The target was the FAD assembly factor SdhE from Gammaproteobacteria.

Target sequence: MYSEAELNKFRWRSRRGMLELDLLLLPFFEEEFTNLPEKMQHTFVRLLEQDDPDLMMWFSRKAEAEDPELAGLVQMILDRVQP

Starting minibinder: SRRRRIKRRIRRLLAKIRRRLARNEDFQYFILYDMARRLLEVVERGGLLDEIEEALEAMERILDGEEDEIDYEDFEEAARLFLRILRRARRAQQ

Structure prediction before any mutation:
Amino acid sequence: MYSEAELNKFRWRSRRGMLELDLLLLPFFEEEFTNLPEKMQHTFVRLLEQDDPDLMMWFSRKAEAEDPELAGLVQMILDRVQP
Amino acid sequence: SRRRRIKRRIRRLLAKIRRRLARNEDFQYFILYDMARRLLEVVERGGLLDEIEEALEAMERILDGEEDEIDYEDFEEAARLFLRILRRARRAQQ
Repeated sequence: MYSEAELNKFRWRSRRGMLELDLLLLPFFEEEFTNLPEKMQHTFVRLLEQDDPDLMMWFSRKAEAEDPELAGLVQMILDRVQP
Repeated sequence: SRRRRIKRRIRRLLAKIRRRLARNEDFQYFILYDMARRLLEVVERGGLLDEIEEALEAMERILDGEEDEIDYEDFEEAARLFLRILRRARRAQQ
């Protein structure tokens, strides 16, 4: 279980300053994070630690993360924005 | 009513984005679709109609051109208006 201070930190870090990333990460954090299994919550925290260029390559499907847990989470986030 | 008219505009916008997505699966079109879908959810909860119309106008401008490629300056404007709406809608639920 993450504390309120930790949740605020994750919320702040979900805002990256790149609009595409903000639009993917912030709504996912606000709507899904607390309902995720604990292991996936840890994976999301690790996703927030990645550099913006890597995140952009993964979300734009120009590359796949080598870590299968990160790749799976990226795909989950992308599935939420599809029609 | 004004709310009903706004919902109708959003649904037309969603249909137009879907048609563009059938030709171009560019990443920003998926994001645009999600923004419009979320605006519909905000309208259904009530409030923020002026802000929603402003964001709608920006999104509609993105789709006014004949080209499938999105002008990033237009995308940026729509995105910033939308994020402001999300922040305000979240505060209203507290």

None of these binders was made or tested, and all structures and binding effects are computed predictions.

The first candidate carried Y33M and R80W. In the starting design, which served as the lead, binder Y33 on helix 2 rested against target P83, and binder R80 on helix 4 against target L19. Once both replacements were introduced, the design was predicted to be a much weaker binder. It could not be placed reliably on the target. Losing an aromatic ring beside proline may have mattered, though neither replacement was tried alone.

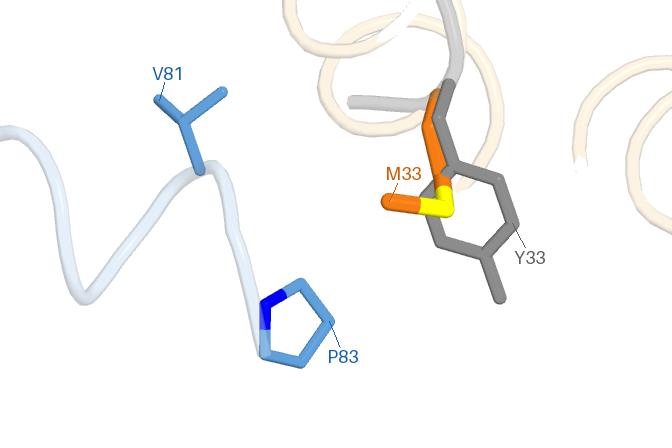
Y33M near target V81 and P83, with the old side chain in gray, the new in orange and target residues in blue. These views use one predicted model apiece and draw its polar contacts as dashes; only those that persist from model to model count as bonds in the text.

The next candidate combined R18H, R37G, L86I and R90K. Binder R18 and L86 had grazed target P83 and P27, respectively. Binder R37 had hydrogen-bonded to the backbone of target R80 and Q82, and binder R90 had formed a salt bridge with target E30. Following these replacements, the binder was expected to bind far more weakly. Its position was uncertain, and the loss of R37's hydrogen bonds was one plausible cause.

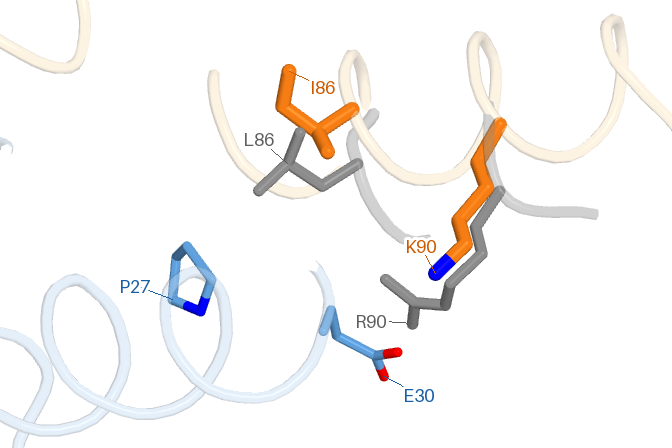
R90K and L86I with target P27 and E30.

Q28H, R37L, R38F and L86V came next. Binder Q28 had hydrogen-bonded to target E20, and binder R38 had paired with target E31 while lying near the like-charged target R80; binder R37 and L86 had the contacts just described. Engineered into the current lead, the set greatly loosened predicted binding. No dependable complex emerged, perhaps because hydrophobic side chains could not stand in for the arginines' polar bonds.

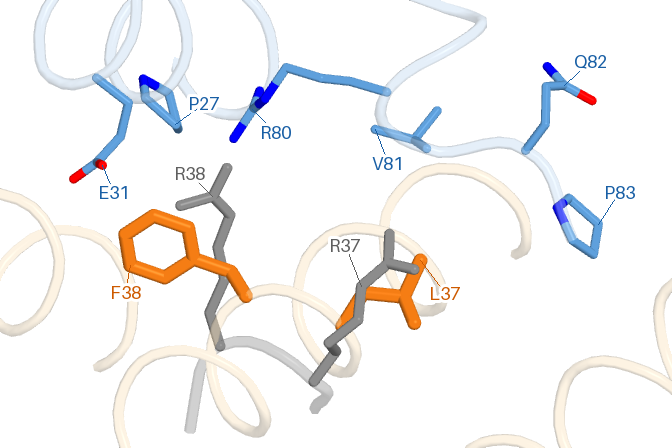
R37L and R38F with target P27, E31 and R80 through P83.

Another candidate joined L21N, F27V, I31V and R37H. Binder L21, on helix 1, had touched target P83. On helix 2, F27 had spanned target E20, L24, M56, F59 and S60, I31 had met target E20 and L23, and R37 had held the target backbone. The predicted effect on affinity was detrimental. Binder V27 reached only target F59, and V31 met target L23 and L24. Binder N21 only brushed target P83, and H37 had no stable partner. The valines were probably too short to fill this hydrophobic surface, although the lost hydrogen bonds could also have contributed.

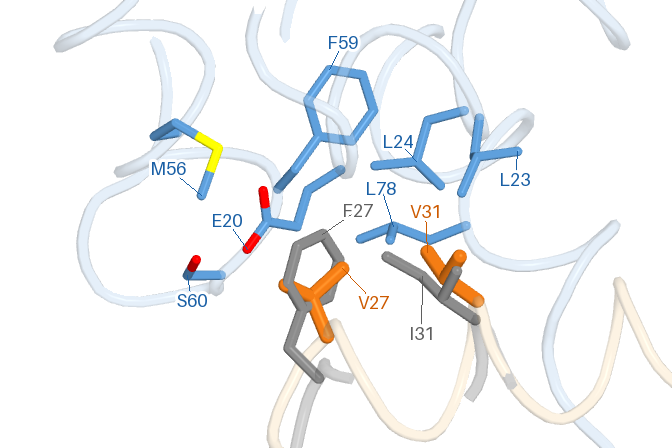
F27V and I31V with target E20, L23, L24, M56, F59, S60 and L78.

Y33V was then paired with A79M. Binder Y33 had lain on target P83, and the small A79 of helix 4 on target L19. With the pair in place, the binder was predicted to underperform the current lead badly. The model gave no trustworthy arrangement. Methionine may have crowded a close approach between helices, and position 33 had again lost its ring.

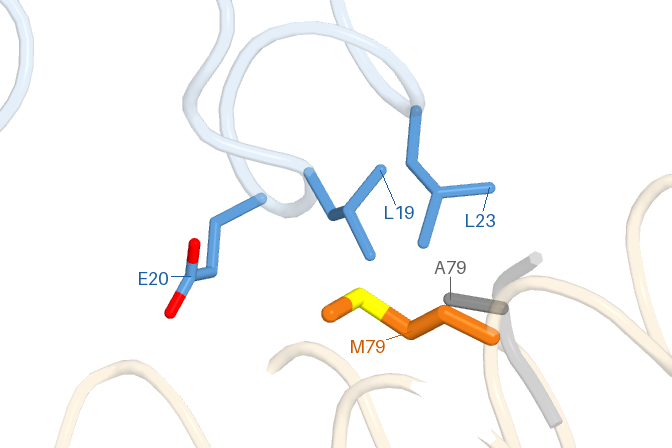
A79M with target L19, E20 and L23.

F30H and R90H altered a binder phenylalanine that touched target Q82 and P83 and the arginine paired with target E30. These replacements within the binding region strongly disfavored binding in the prediction, leaving the binder's location unresolved. Histidine is more polar than phenylalanine, and shorter than arginine and mostly uncharged, so either contact could have suffered.

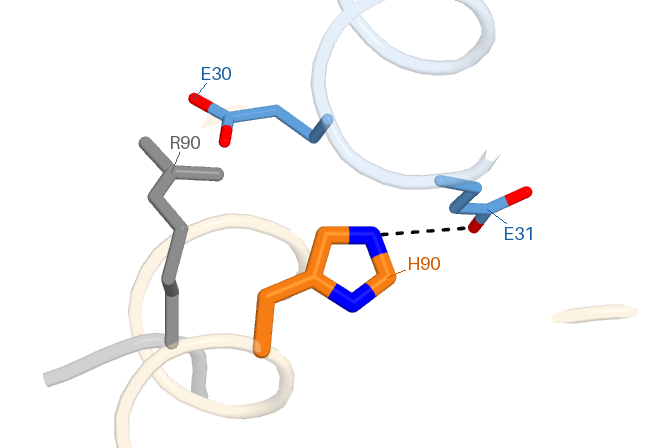
R90H with target E30 and E31.

L21R and L83Y replaced binder leucines that contacted target P83 and L23, respectively. Once they were introduced, the design became a far weaker binder by prediction. No reliable complex was available to explain this, though both put larger, more polar groups against nonpolar partners.

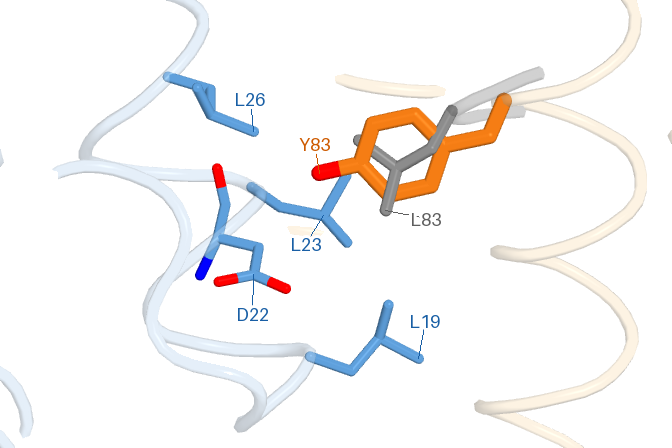
L83Y with target L19, D22, L23 and L26.

The following candidate held F27W, I31R, Y72R and E76F. Binder F27, I31 and Y72 had all touched target E20, the tyrosine through a hydrogen bond, while binder E76 had leaned on target L19. After these replacements, the binder was expected to bind much more weakly, and its placement was doubtful. A bulkier ring at 27 or a charge at 31 may have fitted poorly around target L23 and L24.

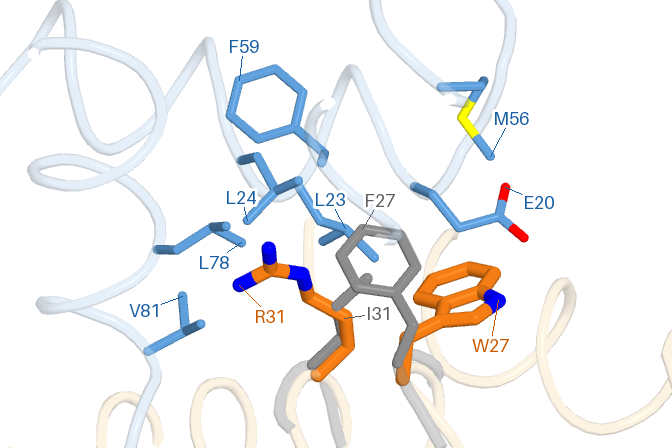
F27W and I31R laid onto the earlier design's pose, with target E20, L23, L24, M56, F59, L78 and V81.

R37G was tried alone, removing the binder side chain that hydrogen-bonded to the backbone of target R80 and Q82. Engineered into the current lead, it loosened predicted binding, and no well-defined complex remained. The arginine probably anchored the target's C-terminal end, and glycine may also have destabilized helix 2.

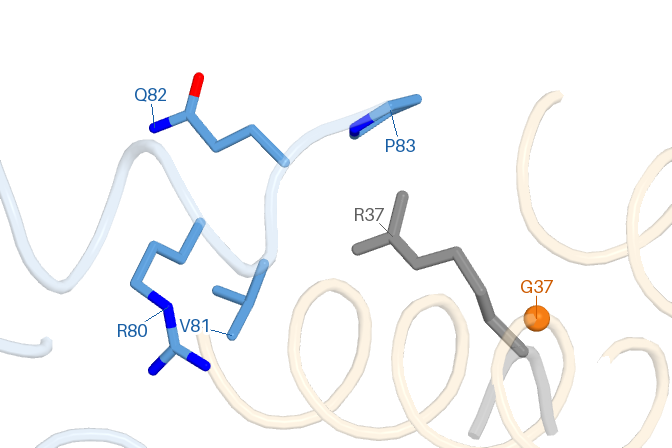
R37G with target R80, V81, Q82 and P83.

L21I and Y72F changed the binder leucine against target P83 and the tyrosine bonded to target E20. Essentially no effect on affinity was expected. Binder I21 kept its contact, but F72, lacking the hydroxyl, made no lasting one, and binder Q28 also lost its bond to target E20. New contacts may have compensated: the backbone of binder E25 bonded to target R61, and binder F30 exchanged target P83 for R61 and V81. The lead was unchanged.

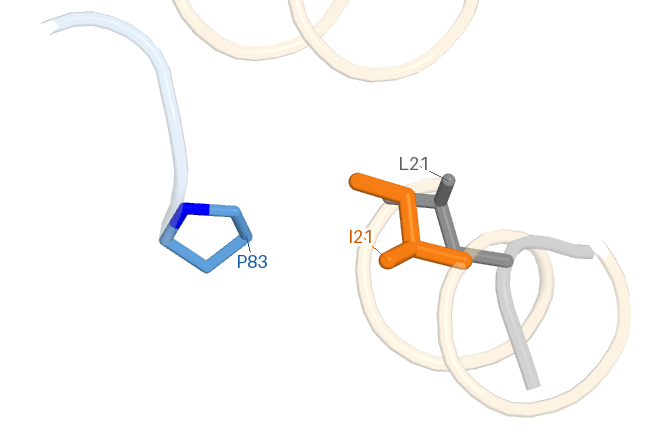
L21I with target P83.

D34Y, F82Y, L86V and R90K were tried together. Binder D34 had sat against target V81, F82 against target L23, L86 at the edge of target P27, and R90 in a salt bridge with target E30. With these in place, the binder appeared in the prediction to underperform the current lead. Its binding mode was unclear, so the loss could not be traced to any one replacement.

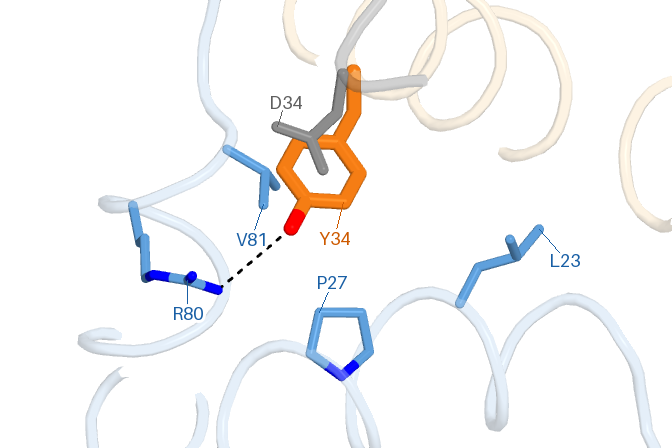
D34Y with target L23, P27, R80 and V81.

D34Y was next combined with I31L, both on helix 2, where binder D34 had touched target V81 and I31 had touched target E20 and L23. The pair strongly favored predicted binding, and this candidate became the current lead. Binder L31 added target L24 to its partners, while Y34 stayed on target V81. Binder F30 gained target L78 and V81, and A79 gained target L23, though binder L21 left target P83. Leucine's shape may have fitted the hydrophobic patch better, and a ring probably suited valine better than a carboxylate did. The credit could not be divided, but the preceding candidate's loss now seemed more likely to lie in its helix 4 replacements.

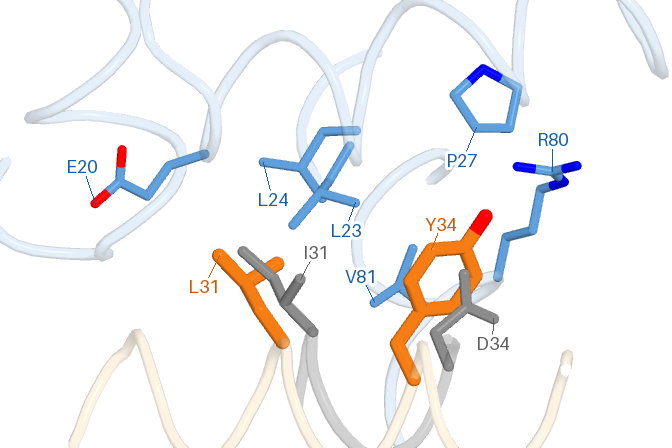
I31L and D34Y with target E20, L23, L24, P27, R80 and V81.

L31V, R38N, E76R and L86T were made on this lead. Binder L31 had covered target E20, L23 and L24, R38 had paired with target E31, and E76 and L86 had rested on target L19 and P27, respectively. Once the set was introduced, the design was modelled as a much weaker binder, with no credible placement. Shorter side chains at 31, 38 and 86 may have fallen short of their partners.

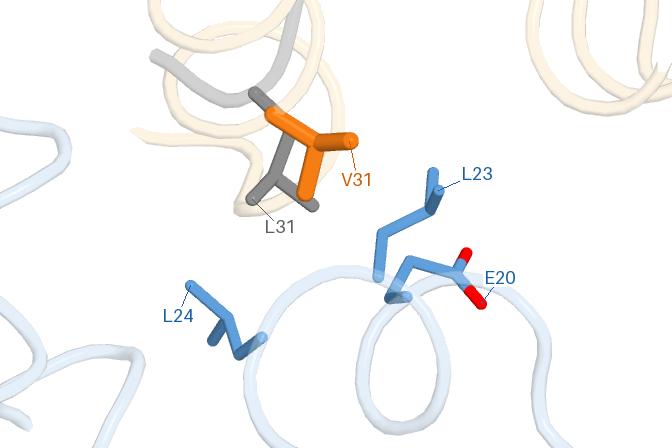
L31V with target E20, L23 and L24.

F82W enlarged the helix 4 ring that lay against target L23. Following this replacement, the binder was predicted to bind more weakly. Binder W82 reached both target L23 and P27, but binder L83 lost target P27 and R90 lost its salt bridge to target E30. The larger ring seemed to gain contact at its neighbors' expense.

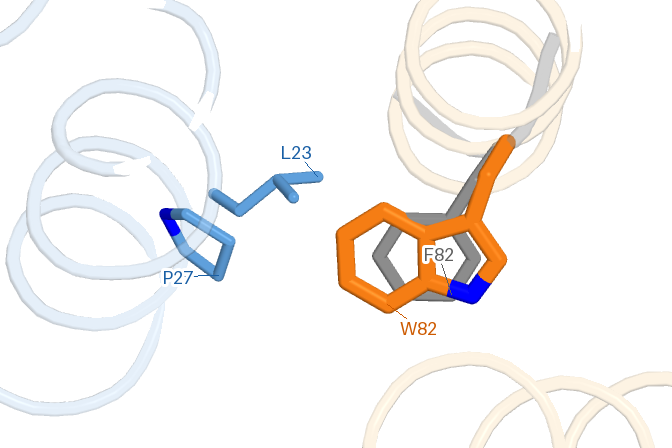
F82W with target L23 and P27.

R38G and F75L changed the binder arginine paired with target E31 and the helix 4 phenylalanine against target E20 and L23. Engineered into the current lead, they loosened modelled binding. Binder G38 held no contact, and L75 met target L19 instead. Binder Y72 gained target L19 and L83 gained target D22, but the bond from binder Q28 to target E20 and some hydrophobic contacts disappeared. Both the missing salt bridge and the shifted packing probably carried a cost.

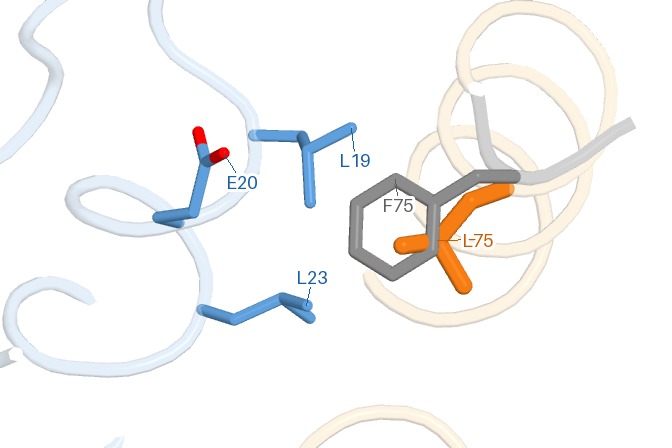
F75L with target L19, E20 and L23.

E25V replaced a binder loop residue that had no persistent partner on the target. Its expected effect on affinity was negligible, and it was not kept. Valine made no stable contact either, which probably explained the result, although binder R37 lost a hydrogen bond to the backbone of target V81.

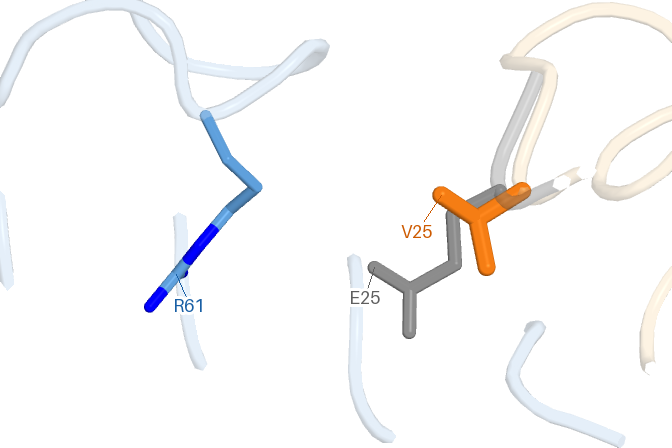
E25V with target R61.

F27L changed the helix 2 ring that spanned target E20, L24, M56, F59 and S60. With it in place, the binder was predicted to outbind the current lead and so succeeded it. Binder L27 retained only target E20, L24 and F59. However, binder E25 formed a salt bridge with target R61, L21 regained target P83, and L31 reached target V81. Binder F30 lost target L78 and V81, and R37 its bond to that valine's backbone. Leucine may have let the binder settle more favorably while still reaching target L24, which valine had not.

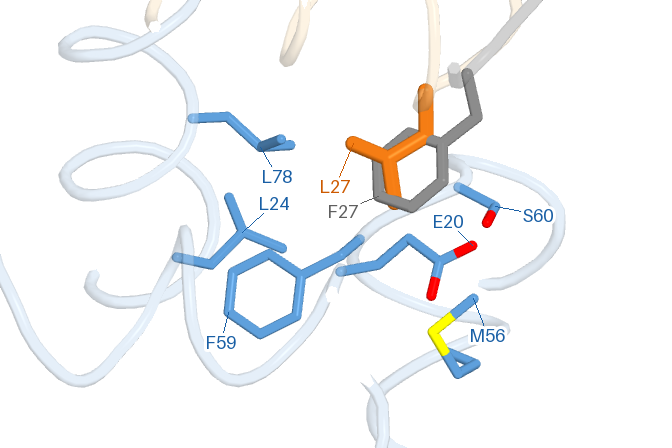
F27L with target E20, L24, M56, F59, S60 and L78.

L21S, L27F, Y34F and L86W followed. Binder L21 had touched target P83, L27 the patch around target L24 and F59, Y34 target V81, and L86 target P27. Together these replacements strongly disfavored computed binding. Binder F27 recovered its broad footprint, F34 added target P27, and W86 touched target L26, P27 and E30 and hydrogen-bonded to target E31. Yet binder S21 and F30 lost target P83, and the bridge from binder E25 to target R61 broke. Those losses may have outweighed the extra contact, and the reversal at 27 agreed with the earlier preference for leucine.

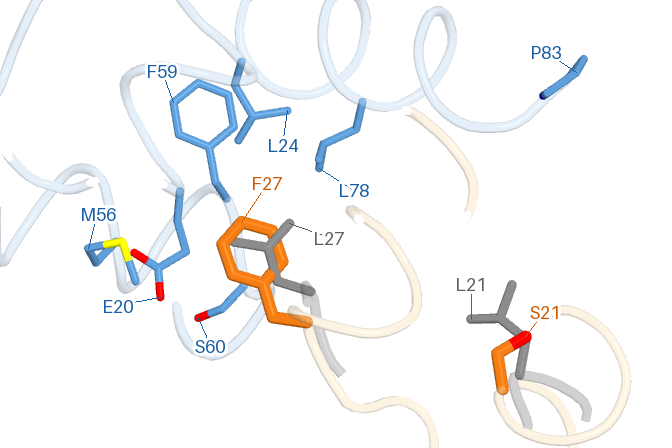
L27F and L21S with target E20, L24, M56, F59, S60, L78 and P83.

F30L, Y33W, Y72R and A79G were introduced together. Binder F30 had touched target Q82 and P83, Y33 had rested on target P83, Y72 had hydrogen-bonded to target E20, and A79 had met target L19 and L23. The design became a tighter binder in the prediction and took the lead. Binder W33 covered target Q82 and P83, and R72 formed a salt bridge with target E20, while binder L30 and G79 made only glancing contacts. Binder F75 moved from target L23 to L19, and R87 came near the like-charged target R15. The broader ring and new charge pair plausibly drove the gain, though neither was isolated and Y72R had also appeared in a much weaker candidate.

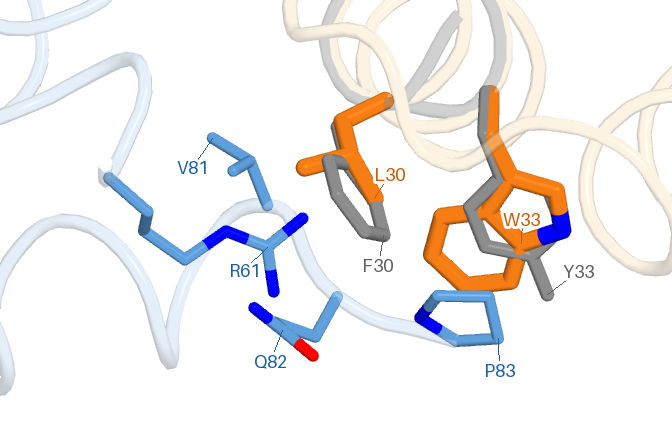
F30L and Y33W with target R61, V81, Q82 and P83.

That candidate was the best overall, with a confidently modelled interface and far better predicted binding than the start. It carried F27L, F30L, I31L, Y33W, D34Y, Y72R and A79G.

Final sequence: SRRRRIKRRIRRLLAKIRRRLARNEDLQYLLLWYMARRLLEVVERGGLLDEIEEALEAMERILDGEEDEIDREDFEEAGRLFLRILRRARRAQQ

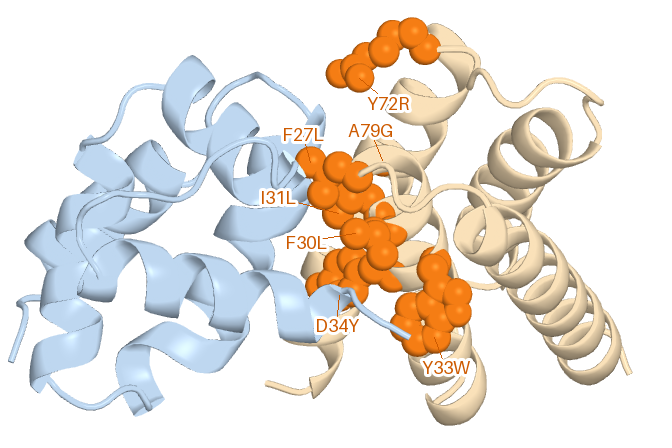
The whole final complex, with the target in pale blue, the binder in pale orange and side chains that differ from the start as orange spheres.

The predictions favored well-fitted hydrophobic side chains from helices 2 and 4 over target L19, L23, L24, P27 and F59. These were leucines at binder 27, 31, 83 and 86, methionine at 35, phenylalanines at 75 and 82, and a small residue at 79. Target V81 through P83 appeared to suit aromatic rings at binder 33 and 34 and an aliphatic residue at 21. Around this surface, the favored polar partners were binder R37 for the target backbone at R80, Q28 and R72 for target E20, R38 and R90 for target E30 and E31, and E25 for target R61.

Single replacements argued against phenylalanine at binder 27, tryptophan at 82 and glycine at 37, so a wider footprint alone did not improve predicted binding. Combined replacements suggested, less firmly, avoiding valine at binder 27 or 31, charge at 31, loss of the ring at 33, bulk at 79, and removal of the arginines at 38 and 90.